# Refining a minibinder against a GIY-YIG nuclease family protein

An arginine stood out on one helix of the target, in a site that combined lysines, aromatic rings and a short serine-bearing strand. The target was a GIY-YIG nuclease family protein from Ulvibacterium marinum, possibly just one domain of it, and its partner was a helical minibinder of 93 residues. All structures and binding outcomes here were predicted, with no experimental measurements behind them.

Target sequence: MTLPYAVYILKCANGQYYTGFSANLEKRLNAHQNGEVHFTKDKLPFQLVHVSYFVDKKKAYDFERYLKSGSGIAFRNKRLV

Starting binder: MSEFAREVIEEAEEYILEAGRSAVEAGGERALRILNGLIDNPELDAEDQIAAIEAKRGNEELSEEERKEVLEELVRRLRAGLRELKAEAERRQ

Here is the predicted structure of the unmutated complex.
């Protein structure tokens, strides 16, 4: 059994965090590493520092949006990274 | 094809092509690397956007038959649009 929907956090070379959503985390991380993602292309290398997996795509989507909000960033900094 | 399926295609296409257009505007060698990545595996972005749109709507989902049709059509549109953007980026080199 797999948990197909991932919400992930990268720590980029400049110290910034990037939050993303994917149904195929392995391929998505390869795209980041190959410089194929606009938001991270100038910030390589990165470190994968957190992953949450979900069966439910709505919960994954909602969690990603939360982590990008002001209160979600505070939560991320205190509890996840 | 249902109205929701058409909306998914249009919304996902616009989102992904906007990433390509942003890459063209940024320019340089990185523009081509980003566009080549999008062209080489359009299913990755397509599937992520389909899932995100369904999650955002919450009360509508594609059937398995619709999902296959949506993915095939979306990939076709993305390849056409991204190849056009790649040509534009090459002209700016």
């Amino acid at each position: 059994m797999t948990l197909p929907y991932a919400v992930y956090i990268l720590k980029c070379a400049n110290g910034q965090y990037y939050t993303g959503f994917s149904a195929n985390l392995e391929k998505r991380l390869n795209a980041h590493q190959n410089g194929e993602v606009h938001f991270t292309k100038d910030k390589l290398p990165f470190q994968l520092v957190h992953v949450s997996y979900f069966v439910d795509k709505k919960k994954a989507y909602d969690f990603e949006r939360y982590l990008k909000s002001g209160s979600g960033i505070a939560f991320r900094n205190k509890r996840l990274v | 094809m249902s109205e929701f399926a058409r909306e998914v295609i249009e919304e996902a296409e616009e989102y992904i092509l906007e990433a390509g257009r942003s890459a063209v505007e940024a320019g340089g060698e990185r523009a081509l690397r980003i566009l080549n990545g999008l062209i080489d595996n359009p299913e990755l972005d397509a599937e992520d956007q389909i899932a995100a749109i369904e999650a955002k709507r919450g009360n509508e989902e594609l059937s398995e038959e619709e999902r296959k049709e949506v993915l095939e059509e979306l990939v076709r549109r993305l390849r056409a649009g991204l190849r056009e953007l790649k040509a534009e980026a090459e002209r700016r080199q």

That arginine, the target's Arg28, formed salt bridges with Asp45 and Asp48 on binder helix 3, which continued across the target's Phe21, Lys57 and Tyr61. Binder helix 2 lay against the target stretch from Gly35 to Asp42. Every substitution below was made in the binder, and each variant was compared with the parent, the best design up to that point.

## Helices 2 and 3 across the site

The variant combining p.Gly37His in helix 2, p.Asn41Asp in the following loop, and p.Leu44Gln and p.Asp48Trp in helix 3 came out far behind in the prediction. It had no reliable docked position. In the parent, Gly37 and Asn41 only grazed the target, whereas Leu44 rested on the target's Lys27 and Arg28. Asp48 paired with Arg28 and hydrogen-bonded to the target's Ser22 and the backbone of Ala23. Tryptophan cannot reproduce that charged network, making it a plausible cause, although the four substitutions were not separated.

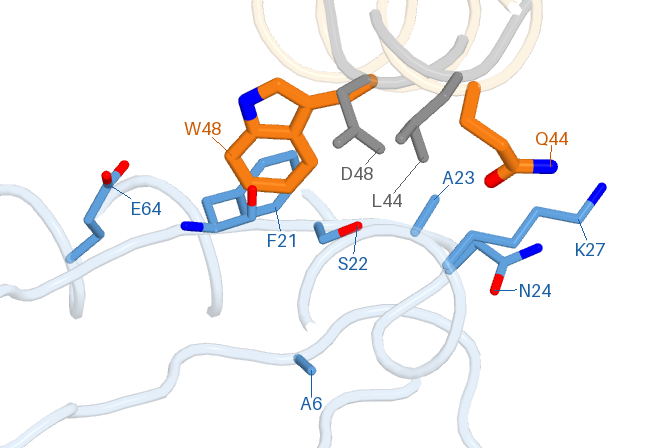
The substitutions p.Asp48Trp and p.Leu44Gln, laid onto the parent's pose near target Ser22, Ala23 and Lys27, with old side chains gray, new ones orange and target residues blue. These views use one predicted model apiece and draw its polar contacts as dashes; a bond that most other predictions lack is treated as absent in the text.

On its own, p.Ile34Val in helix 2 was predicted to diminish binding greatly. Ile34 had nestled against the target's Glu36, His38 and Lys41, while the variant could not be placed with confidence. Valine is just one methylene group smaller, so the result suggested that this patch needed the full reach of isoleucine.

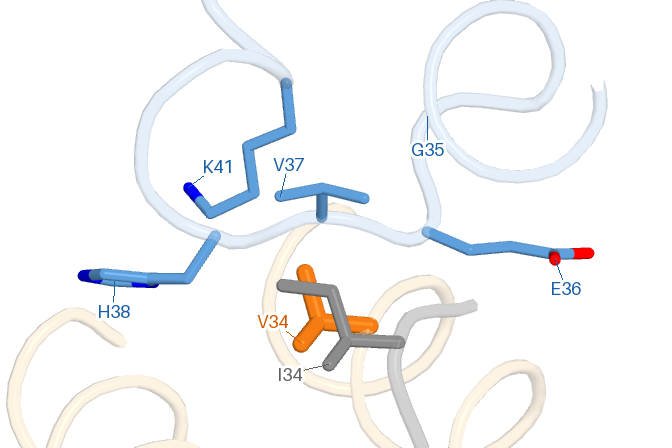
The substitution p.Ile34Val beside target Glu36, His38 and Lys41.

Pairing p.Arg33Lys with p.Ile34Val also left the design behind in the prediction, though less severely. Arg33 had lain against the target's Gly35, and lysine retained a long, positively charged side chain there. The binding position was again uncertain, so no contact could explain the smaller setback.

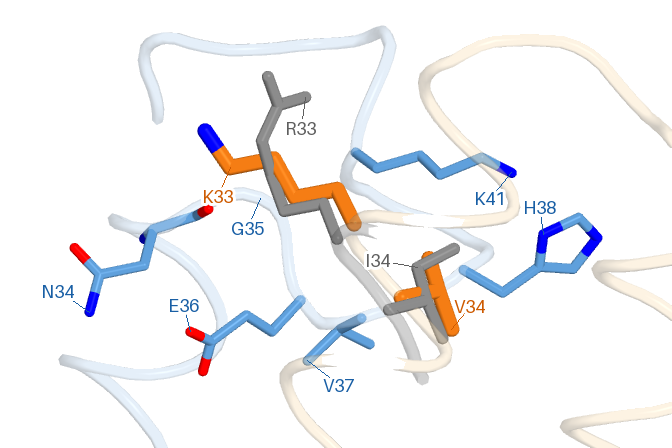
The substitutions p.Ile34Val and p.Arg33Lys near target Gly35, Glu36, His38 and Lys41.

## The aromatic patch and the edge at target Lys41

In helix 3, p.Ala51Val and p.Ala52Lys together were predicted to boost binding. Ala51 had touched only the target's Phe21, but Val51 also reached Tyr5 and Lys57. Lys52 kept the alanine's contact with target Tyr61, added Phe21 and formed a salt bridge with target Glu64. Binder Asp48 now met Phe21 as well. The larger side chains probably filled space beside the aromatic rings, with lysine offering both a hydrocarbon stem for packing and a charged tip for pairing. Their individual shares were unknown, and both were carried into the new parent.

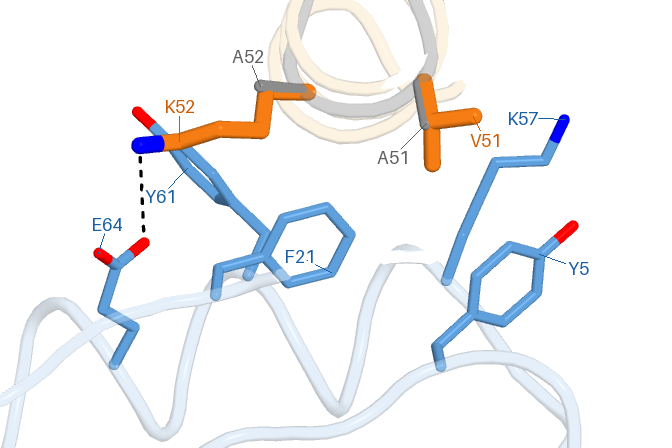
The substitutions p.Ala51Val and p.Ala52Lys among target Tyr5, Phe21, Lys57, Tyr61 and Glu64.

With p.Arg30Gln in helix 2, the design came out ahead in the prediction. Arg30 had leaned on the target's Lys41 and formed a salt bridge with its Asp42, and glutamine kept only the Lys41 contact. Removing a positive charge beside that lysine may have outweighed the lost pairing, although the contacts alone did not explain the gain. This variant became the parent.

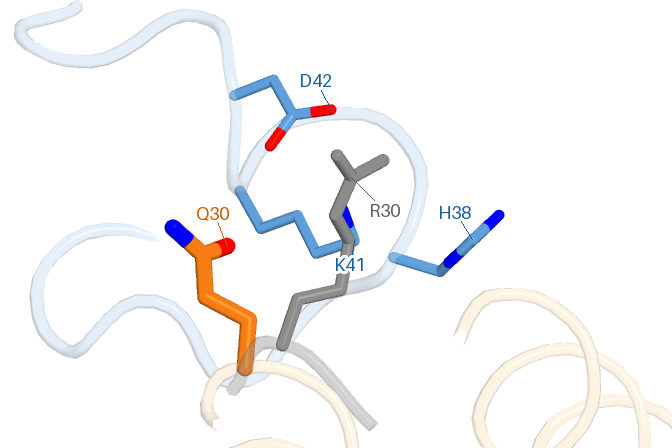
The substitution p.Arg30Gln near target His38, Lys41 and Asp42.

The set of p.Ile16Val, p.Gln30Ala, p.Arg33Lys and p.Ala55Gly was predicted to boost binding further. Position 16, in helix 1, had no consistent contact with the target before or after. Ala30 still met target Lys41, and Lys33 still met target Gly35. In helix 3, Ala55 had pressed on the target's Lys57 and Tyr61, whereas glycine merely brushed these and Lys58. Binder Glu54 gained packing against Lys57, while binder Lys52 lost its Tyr61 contact. Helix 3 may have settled a little differently, but no single substitution could be credited. All four passed into the new parent.

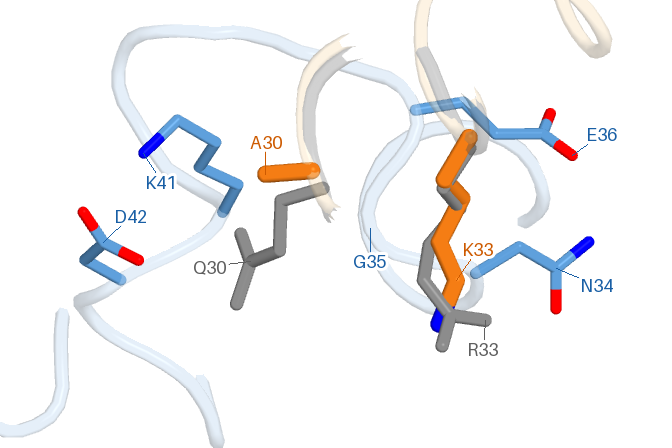
The substitutions p.Arg33Lys and p.Gln30Ala near target Gly35, Lys41 and Asp42.

## The flanks at target Lys27 and Tyr61

A large drop in predicted binding followed p.Ala30Gly with p.Leu44Tyr. Gly30 scarcely reached the target's Lys41, and Tyr44 retained Lys27 but lost the leucine's contact with Arg28. Binder Asp48 also came away from target Phe21. Glycine may have weakened the packing or the helix, and the rigid tyrosine ring may have fitted the basic side chains less well than leucine.

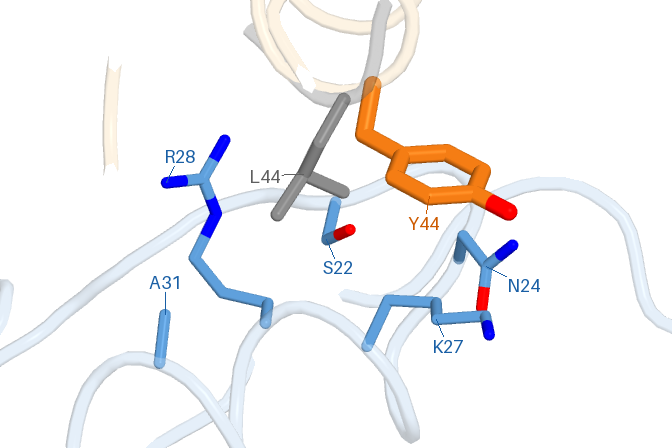
The substitution p.Leu44Tyr near target Lys27 and Arg28.

Predicted binding was essentially unchanged by p.Lys56Ala in helix 3. Alanine touched the target's Tyr61 just as lysine had, which suggested that the long chain and its charge added little. The parent kept Lys56.

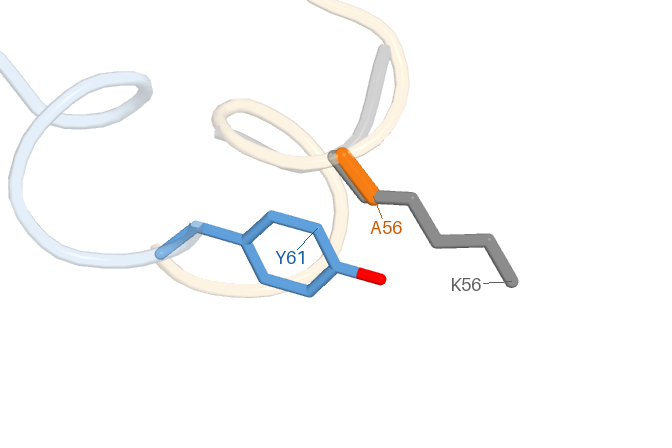
The substitution p.Lys56Ala beside target Tyr61.

The helix 3 pair p.Ile53Val and p.Gly55Ala came out far behind in the prediction. Restoring alanine brought back packing on the target's Lys57 and Tyr61, and binder Lys52 regained Tyr61. Neither residue at position 53 made a lasting target contact, so the contacts did not account for the loss. Since earlier parents had accommodated Ala55, weaker internal support from Val53 was one possibility, but it was not tested alone.

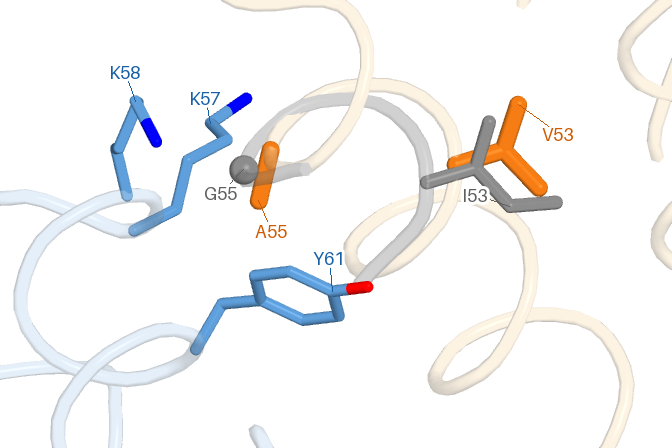
The substitutions p.Gly55Ala and p.Ile53Val, shown with target Lys57, Lys58 and Tyr61.

Together, p.Asn41Glu, p.Leu44Phe, p.Ile50Val and p.Val51Asp were predicted to diminish binding sharply. Glu41 turned a glancing contact with target Lys27 into a salt bridge, Phe44 added target Asn24 to the leucine's contacts, and position 50 in helix 3 remained out of steady contact. Asp51 exchanged packing on target Lys57 for a salt bridge while staying against Tyr5 and Phe21. Elsewhere, binder Asp48 lost Phe21 and binder Glu54 lost its packing on Lys57, while binder Lys52 regained Tyr61 but approached the like-charged target Lys68. Stripping water from a carboxylate beside aromatic rings may have cost more than the new pairings returned.

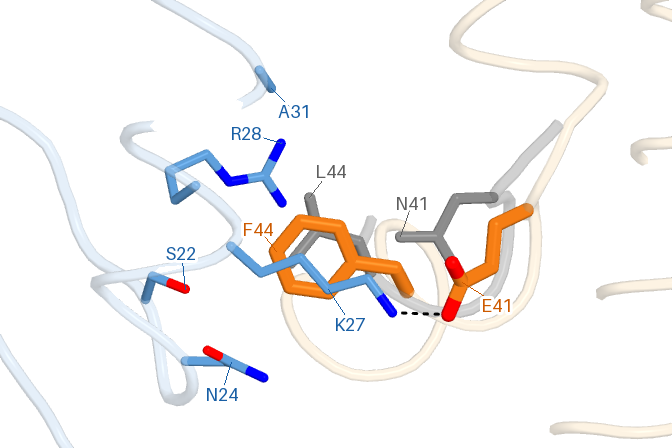
The substitutions p.Leu44Phe and p.Asn41Glu near target Asn24, Lys27 and Arg28.

The variant carrying p.Lys33Ser, p.Ile34Leu, p.Asp48Leu and p.Lys56Leu fell far behind the parent in the prediction. It docked in a different way, with positions 33, 34 and 48 no longer holding the target. Leu56 left the target's Tyr61 for Glu36, Val37, His38 and Lys41, largely the patch that binder Ile34 had occupied. Altering contacts on both helices at once probably removed what had specified the original arrangement.

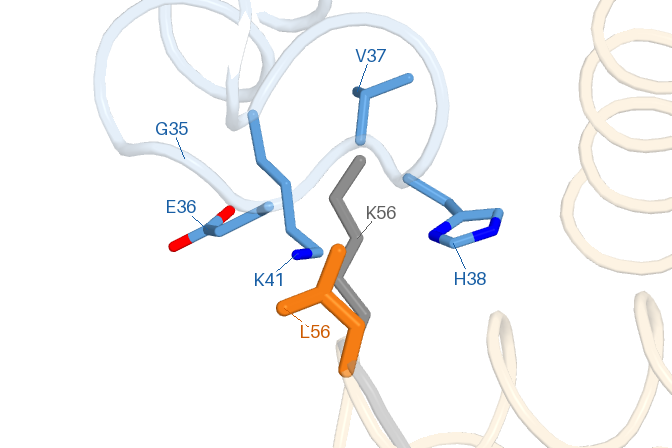
The substitution p.Lys56Leu near target Glu36, Val37, His38 and Lys41, with the parent laid onto the variant's pose.

## Around target Ser22 and Arg28

Introducing p.Asp48Tyr and p.Glu54Pro into helix 3 was predicted to diminish binding heavily. No dependable complex emerged. Tyrosine removed the charge that had paired with target Arg28, and proline removed the salt bridge to target Lys57. Proline also lacks the backbone hydrogen that a helix needs, so either substitution could have been responsible.

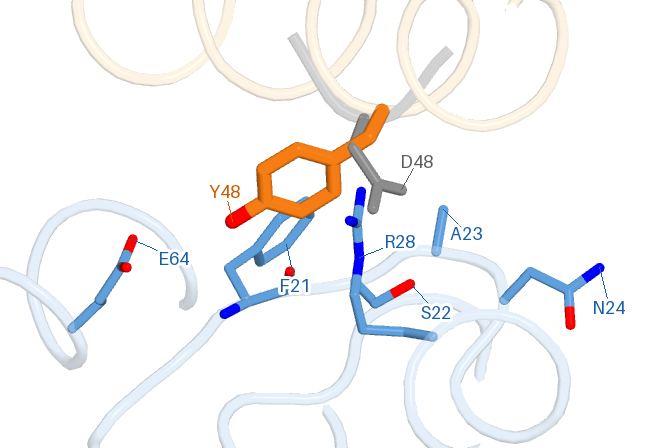
The substitution p.Asp48Tyr near target Phe21, Ser22, Ala23 and Arg28, with the variant laid onto the parent's pose.

The prediction put p.Asp48Ile with p.Val51Asp far behind. Ile48 still touched the target's Ser22 and Arg28, but the hydrogen bonds, salt bridge and Phe21 contact were gone. Asp51 again paired with target Lys57 beside the aromatic rings. Binder Leu44 lost Arg28, binder Glu54 lost its packing on Lys57, and binder Lys52 neared target Lys68. The pair seemed to reverse the chemistry the site preferred, placing hydrocarbon against polar groups and charge against a nonpolar surface.

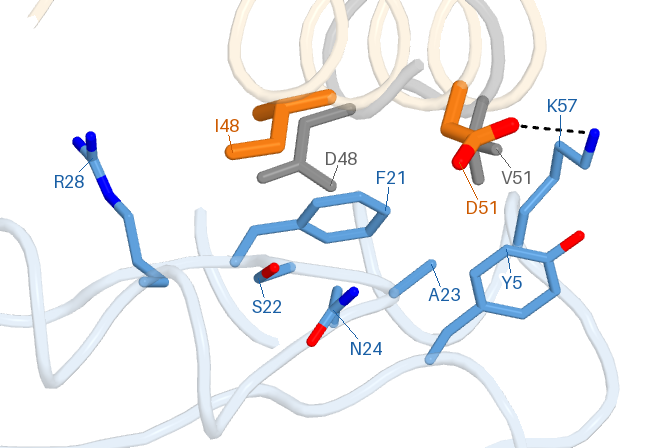
The substitutions p.Asp48Ile and p.Val51Asp among target Tyr5, Phe21, Ser22, Arg28 and Lys57.

Combining p.Ile34Met, p.Asp45Asn, p.Asp48Ile and p.Glu61Met greatly diminished predicted binding. The variant's placement was too uncertain to read contacts from. It had lost the aspartates that paired with target Arg28, the loop glutamate that paired with target Lys57, and the branched shape of Ile34. So much less negative charge was probably a poor match for this basic site.

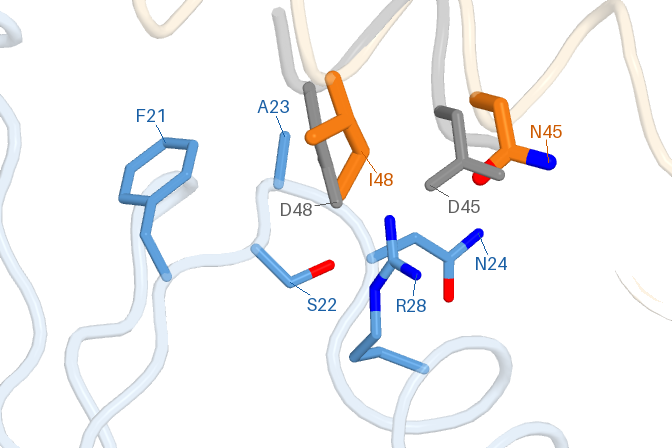
The substitutions p.Asp48Ile and p.Asp45Asn near target Ser22, Ala23 and Arg28, with the variant laid onto the parent's pose.

The single loop substitution p.Asn41Tyr came out behind in the prediction. Asparagine had only skimmed the target's Lys27, whereas tyrosine lay against it and formed a hydrogen bond. These added contacts did not explain the decline. Asparagine adopts unusual backbone angles readily and may have suited the loop better.

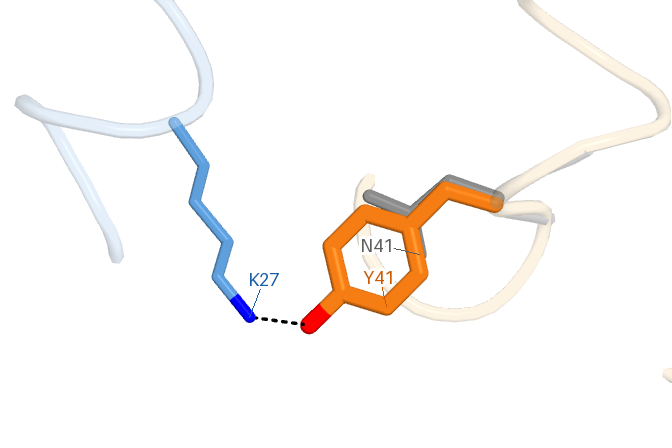
The substitution p.Asn41Tyr beside target Lys27.

For p.Leu44Glu with p.Asp48His, the prediction was of greatly diminished binding. The binder found no well-defined position. Glutamate might have complemented the target's Lys27 and Arg28, but it gave up leucine's nonpolar surface, and histidine lacked the negative charge of Asp48. Moving the acid one helical turn evidently did not substitute for the parent's arrangement.

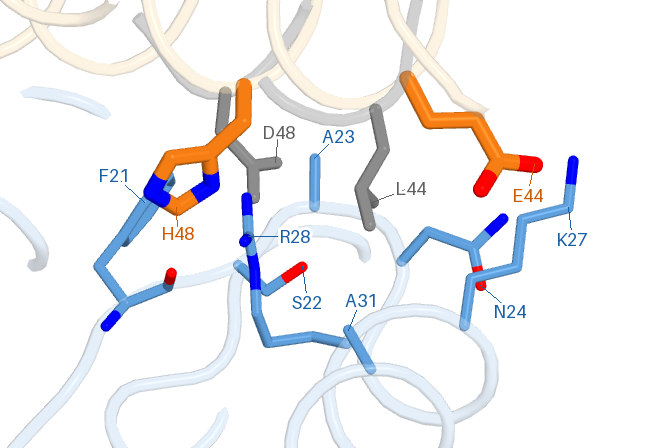
The substitutions p.Asp48His and p.Leu44Glu near target Ser22, Ala23, Lys27 and Arg28, with the variant laid onto the parent's pose.

## What the target wanted from a binder

The best design overall carried p.Ile16Val, p.Arg30Ala, p.Arg33Lys, p.Ala51Val, p.Ala52Lys and p.Ala55Gly. It came out far ahead of the starting binder in the prediction, with a confidently modelled interface.

Final binder: MSEFAREVIEEAEEYVLEAGRSAVEAGGEAALKILNGLIDNPELDAEDQIVKIEGKRGNEELSEEERKEVLEELVRRLRAGLRELKAEAERRQ

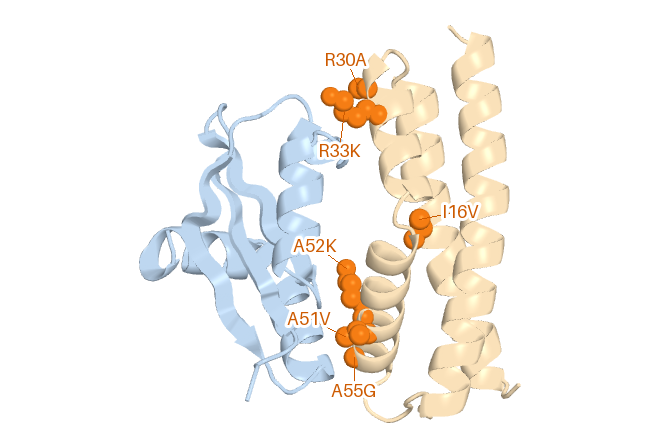
The whole final complex, with the target pale blue, the binder pale orange and the side chains that differ from the start as orange spheres.

The predictions favored a short acidic side chain at binder position 48, facing the target's Ser22, Ala23 and Arg28, with Asp45 alongside and leucine at 44 against Lys27 and Arg28. Every variant that replaced Asp48 or Leu44 fell far behind, although each carried other substitutions too. The clearest single requirement was isoleucine at 34, against the target's Glu36, His38 and Lys41, where even valine was poorly tolerated.

At the aromatic patch, the predictions favored nonpolar Val51 on the target's Tyr5 and Phe21, together with Lys52 reaching its Glu64. Binder Glu54 and Glu61 supplied the acidic partners for target Lys57. Position 30 did well with neutral glutamine or alanine, and position 56 accepted lysine or alanine.

The predictions argued against variants with aspartate at 51, proline within helix 3, tyrosine at 41, or fewer acids facing the target's basic residues. Extra contacts and salt bridges were not enough by themselves, and the designs that fared best kept Ile34, Leu44 and Asp48 while filling the space beside the target's Phe21.